# Mutating a minibinder against a Pandoraea acyl-CoA thioester hydrolase

The target is a YbgC/YbaW family acyl-CoA thioester hydrolase from Pandoraea, possibly one domain of the full protein.

Target sequence: MAGTEVAANAFVKPVLVRFKHCDAAGIVFYPRYFEMINDLVEDWCAEGLGLSFGEMHLRNGMGVPTANLECRFSAPSFLGETLSRSLEVVRLGRSSMTLRIRFAGPDDETRLLATLVLVWVAKGEGGRPAPIAVPEAQREAIVRFAAPDSVIEGVS

The starting binder, 68 residues long: SSVFSEEEIAEIIKVLLKYGVKSEERAREVIEVLKRRFGEYEPVTAKQIIEFIEKYADEPDFKSFLQQ

The site on the target is largely loop and helix, comprising R18 through G26, along with F29, R32, L79 and G80. Every structure and outcome here is computed rather than measured, with effects read from comparisons of predicted interfaces. Each round mutates the template, meaning the best design so far.

## Round 1: V44I and F52M

With V44I in a loop and F52M in helix 3, the design is less likely to bind, by the model. Neither it nor the starting binder is placed reliably on the target, so contacts offer no explanation.

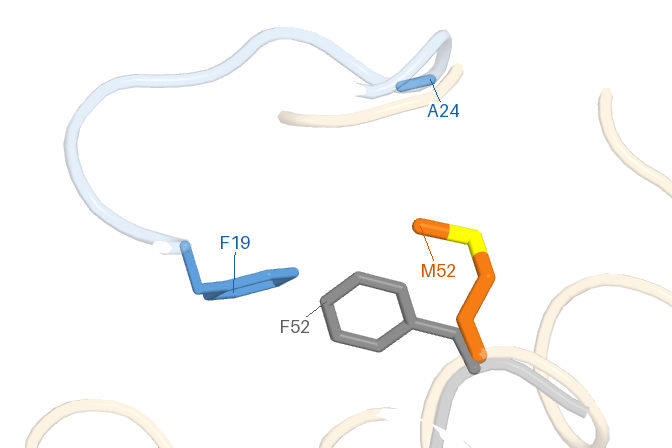
F52M near target F19 and A24, with the old binder laid onto the new pose; old side chains are gray, new ones orange and target residues blue. These views use one predicted model apiece and draw its polar contacts as dashes; some don't hold up in repeat predictions, and the text doesn't count them.

## Round 2: F62P

F62P, in helix 4, lowers the predicted chance of binding. Proline may disturb the helix, though placement is uncertain both before and after.

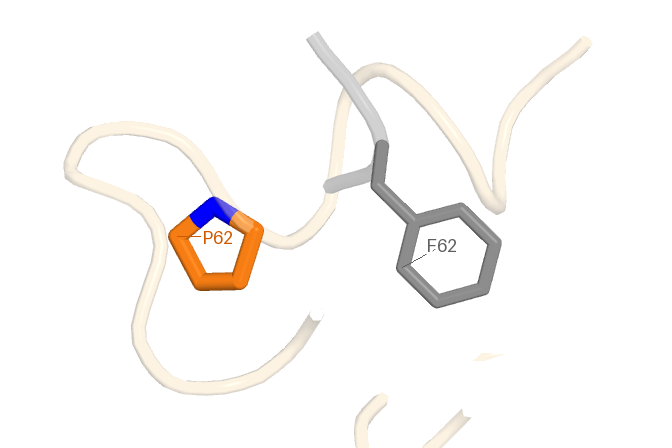
F62P, with the old binder laid onto the new pose and no target residue close enough to draw.

## Round 3: F52I

The model rates F52I, in helix 3, less likely to bind. An aromatic ring gives way to a smaller, branched side chain, but there is no dependable complex to interpret. The starting design remains the template.

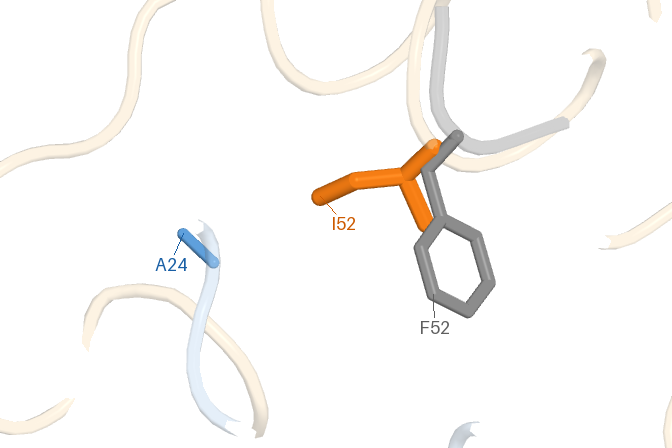
F52I near target A24, with the old binder laid onto the new pose.

## Round 4: L34M

L34M, in helix 2, makes binding more likely in the model. The binder now takes a credible pose, with M34 just grazing target F19. That contact hardly explains the gain, although flexible methionine may help neighboring side chains settle around the ring. This becomes the template.

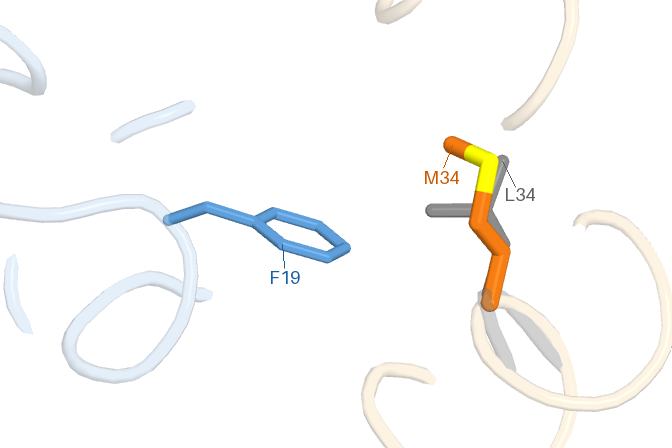
L34M beside target F19.

## Round 5: E59H

The loop mutation E59H is predicted to make binding less likely. In the template, E59 rests against target L79 and G80; with histidine, the pose becomes uncertain. Glutamate's reach or charge may suit this loop better.

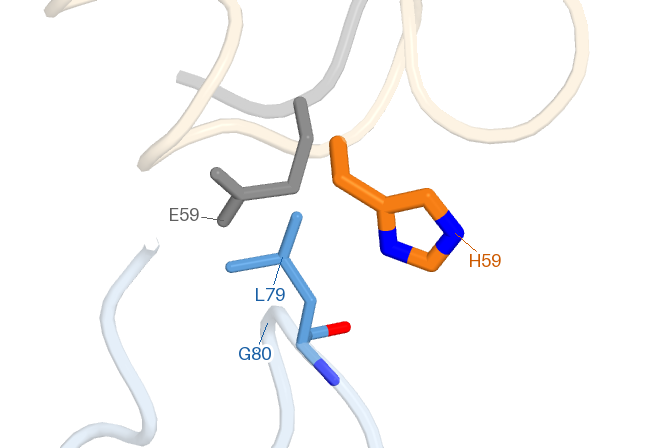
E59H with target L79 and G80.

## Round 6: Y56V and F65I

Pairing Y56V in helix 3 with F65I in helix 4 leaves the design far less likely to bind, by the model. Binder Y56 lies against target G26 and L79, and binder F65 against target F19. The variant has no reliable placement, perhaps because smaller, branched side chains cannot cover these surfaces.

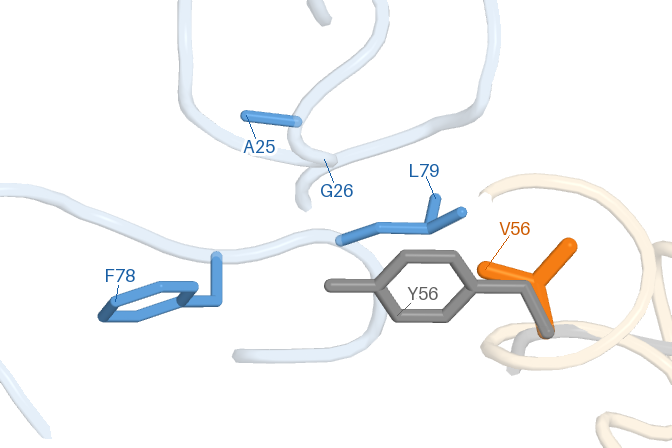
Y56V laid onto the template's pose, near target A25, G26, F78 and L79.

## Round 7: R37G and Q48D

The computed chance of binding falls sharply with R37G in helix 2 and Q48D in helix 3. The template's R37 leans on target F19 and K20, while its Q48 only brushes target A24. Glycine removes that side-chain packing and may loosen the helix, but either mutation could explain why the pose is no longer defined.

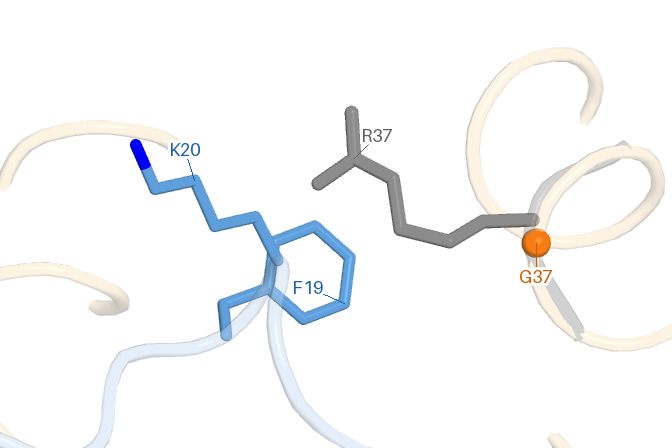
R37G laid onto the template's pose, beside target F19 and K20.

## Round 8: Y56H and F65R

Y56H with F65R is far less likely to bind, according to the model. The packing against target G26, L79 and F19 gives way to an uncertain pose. Together with round 6, this suggests that at least one of these positions needs a large, mostly nonpolar ring.

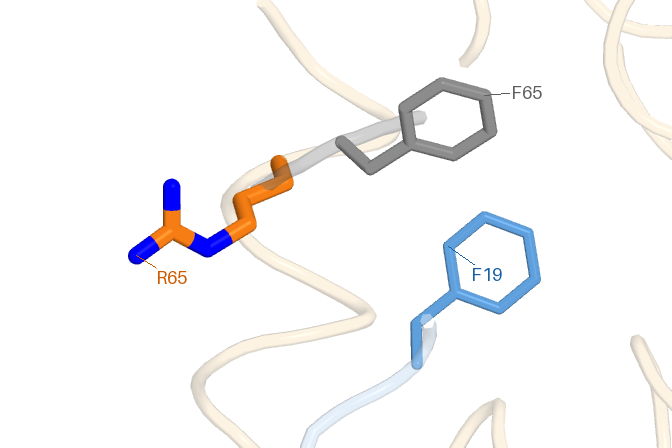
F65R laid onto the template's pose, next to target F19.

## Round 9: R37W

R37W alone makes predicted binding much less likely. Arginine fits against target F19 and K20, whereas the tryptophan variant finds no convincing seat. A broad, rigid ring is probably hard to accommodate here.

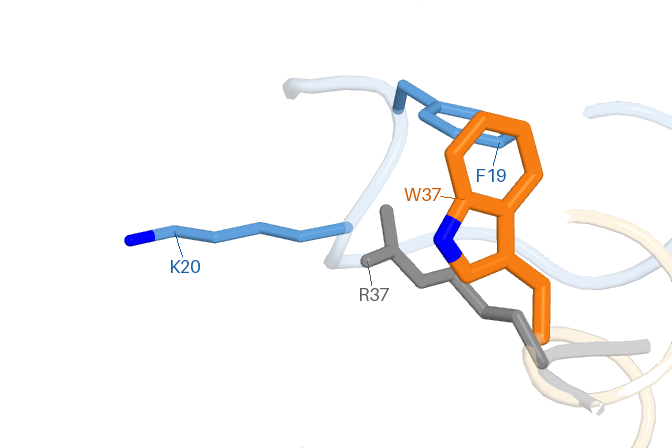
R37W laid onto the template's pose, with target F19 and K20.

## Round 10: Y41V and F62Y

The model finds Y41V, in helix 2, combined with F62Y far less likely to bind. Binder Y41 contacts target F29 and binder F62 contacts target F19, but the variant cannot be placed with confidence. An added hydroxyl may be unwelcome beside F19, though the two effects cannot be separated.

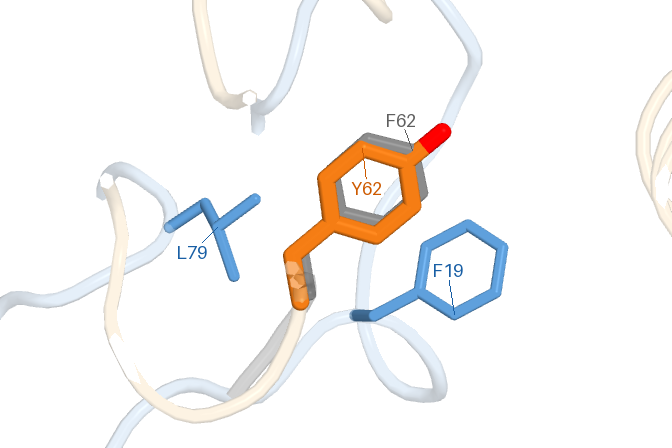
F62Y laid onto the template's pose, near target F19 and L79.

## Round 11: Y56F and F62A

After Y56F and F62A, binding is much less likely in the model. One removes a hydroxyl near target G26 and L79, the other a whole ring from beside target F19, and the pose becomes unreliable. The lost ring seems the likelier cause, but neither mutation is tested alone.

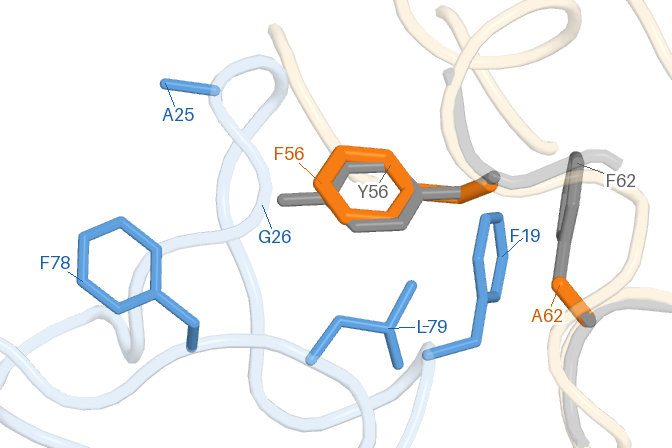
Y56F and F62A with target F19, A25, G26, F78 and L79.

## Round 12: S23T and R37Q

S23T, in a loop, together with R37Q gives a design more likely to bind, by the model. Binder position 23 has no consistent target contact in either form. Q37 keeps arginine's packing against target F19 and K20 and adds hydrogen bonds to the backbone of target F19 and C22. Its amide, both donor and acceptor, plausibly suits that backbone, although R37Q is not isolated. Both mutations enter the template.

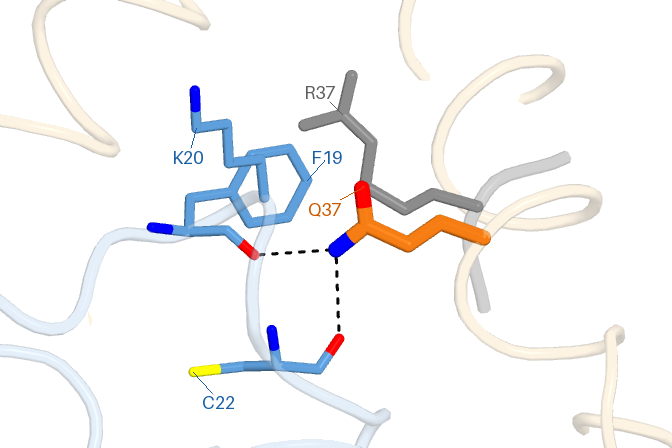
R37Q with target F19, K20 and C22.

## Round 13: Q37L

Q37L sharply reduces the modelled likelihood of binding. Leucine is close to glutamine in size but cannot hydrogen-bond to the backbone of target F19 and C22, and no trustworthy pose remains. This supports a role for the polar tip.

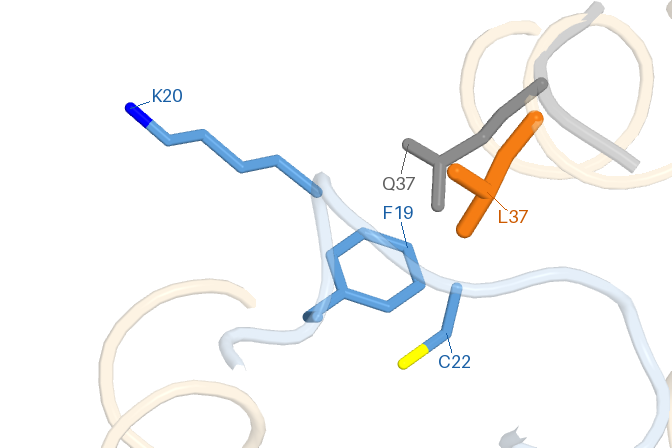
Q37L laid onto the template's pose, beside target F19, K20 and C22.

## Round 14: Q48W

With Q48W, the model considers binding far less likely. Binder Q48 only skims target A24, yet tryptophan leaves the placement in doubt. A lightly contacting position may still have little room to spare.

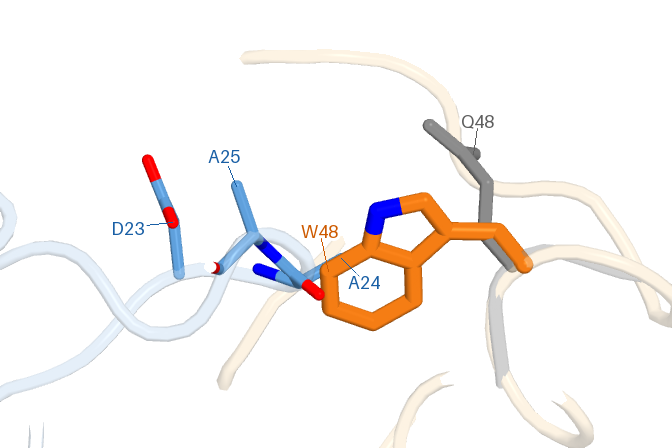
Q48W laid onto the template's pose, near target D23, A24 and A25.

## Round 15: D61T

D61T, in helix 4, is predicted to be much less likely to bind. Aspartate forms a salt bridge with target R18 and a hydrogen bond to the backbone of target F19. Threonine still touches R18 but makes neither bond, the pose shifts, and binder E40 leaves target F29. The carboxylate appears to hold the binder in register.

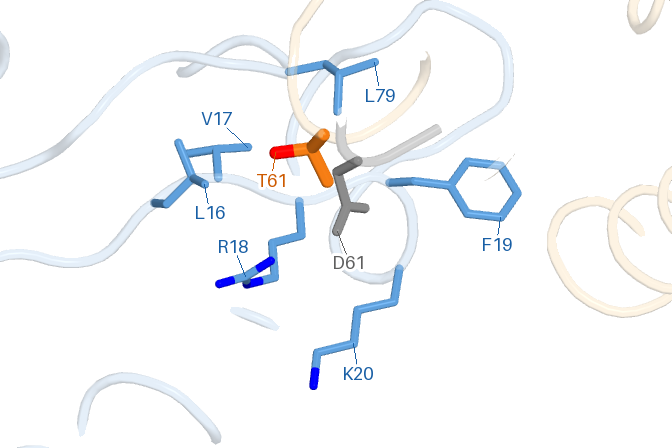
D61T among target L16, V17, R18, F19, K20 and L79.

## Round 16: F38W and Y41W

Enlarging two helix 2 rings, F38W and Y41W, makes binding less likely by the model. Binder W38 retains contact with target F19, D23 and A24 and adds a hydrogen bond to the target's C22 backbone. Binder W41 still meets target F29, but binder E40 no longer does. The extra bulk may cost more than the new bond returns.

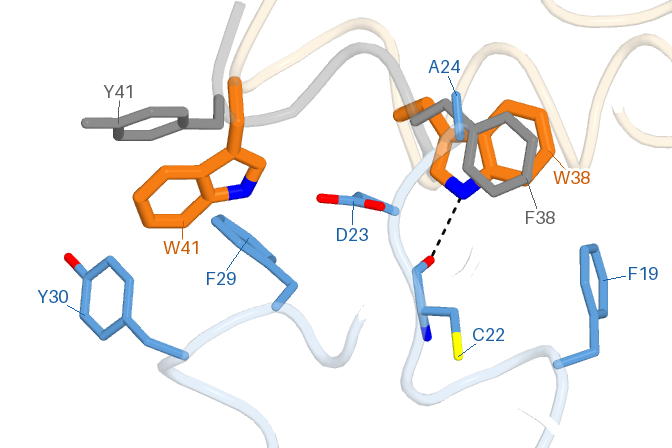
F38W and Y41W with target F19, C22, D23, A24, F29 and Y30.

## Round 17: F62L

The predicted chance of binding drops with F62L. Leucine still lies against target F19, and binder Y56 gains a hydrogen bond to the target's A25 backbone, but binder E40 loses target F29. Leucine seems an incomplete substitute for the ring, and the round 12 template stands.

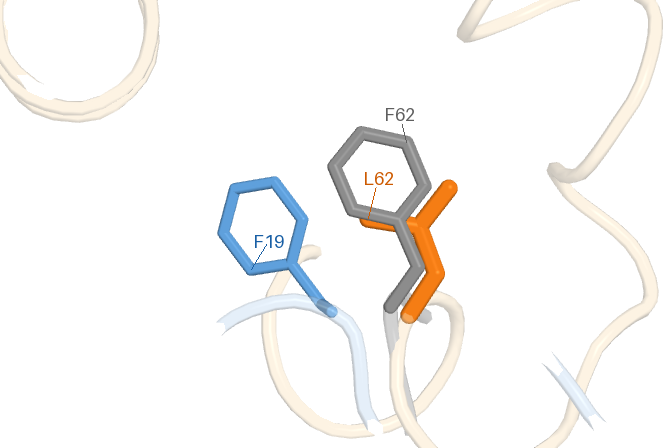
F62L beside target F19.

## Round 18: Y41S and E51N

Y41S, with E51N in helix 3, makes the design far more likely to bind, by the model. Serine touches target F29 as tyrosine does, and binder position 51 has no persistent target contact before or after, so the contacts do not explain the gain. Less crowding near F29 or the removal of a negative charge might contribute. Both mutations are kept.

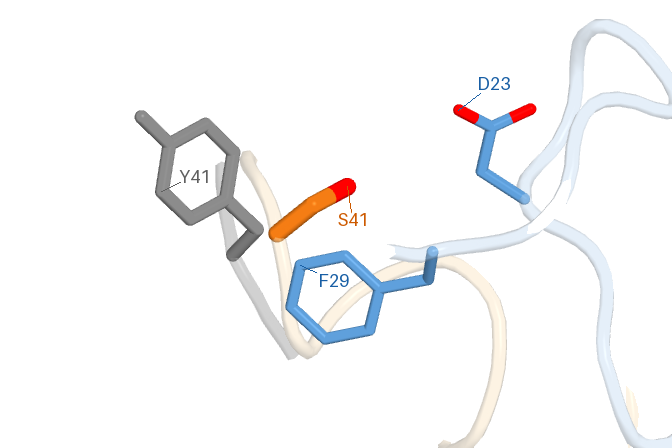
Y41S with target D23 and F29.

## The final design and what the target wants

The round 18 design is the best overall. It carries S23T, L34M, R37Q, Y41S and E51N, has a confidently predicted interface, and is far more likely to bind than the start, by the model.

Final sequence: SSVFSEEEIAEIIKVLLKYGVKTEERAREVIEVMKRQFGESEPVTAKQIINFIEKYADEPDFKSFLQQ

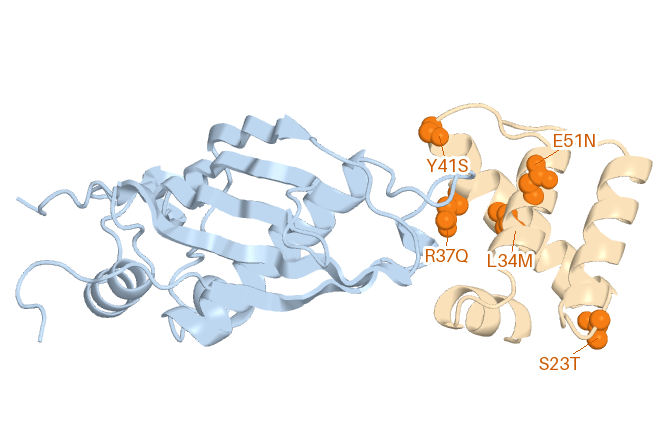
The final complex, with the target pale blue, the binder pale orange and side chains that differ from the start as orange spheres.

The predictions favor a nonpolar cradle for target F19, built from binder M34, F38, F52, F62 and F65. Beside it, binder F52 and Y56 cover target G26 and L79, and binder E59 rests on target L79 and G80.

They also favor well-placed polar groups: an amide at binder position 37 for the backbone of target F19 and C22, and a carboxylate at binder position 61 for target R18 and the F19 backbone. Binder E40 lies against target F29 and forms a salt bridge with target R32. A small serine suits binder position 41, at least alongside N51.

The modelled results argue against hydrophobic replacements at binder position 37, tryptophan at 48 or at 38 and 41 together, histidine at 59, losing the charge at 61, and trimming the aromatic rings that face target F19 and L79.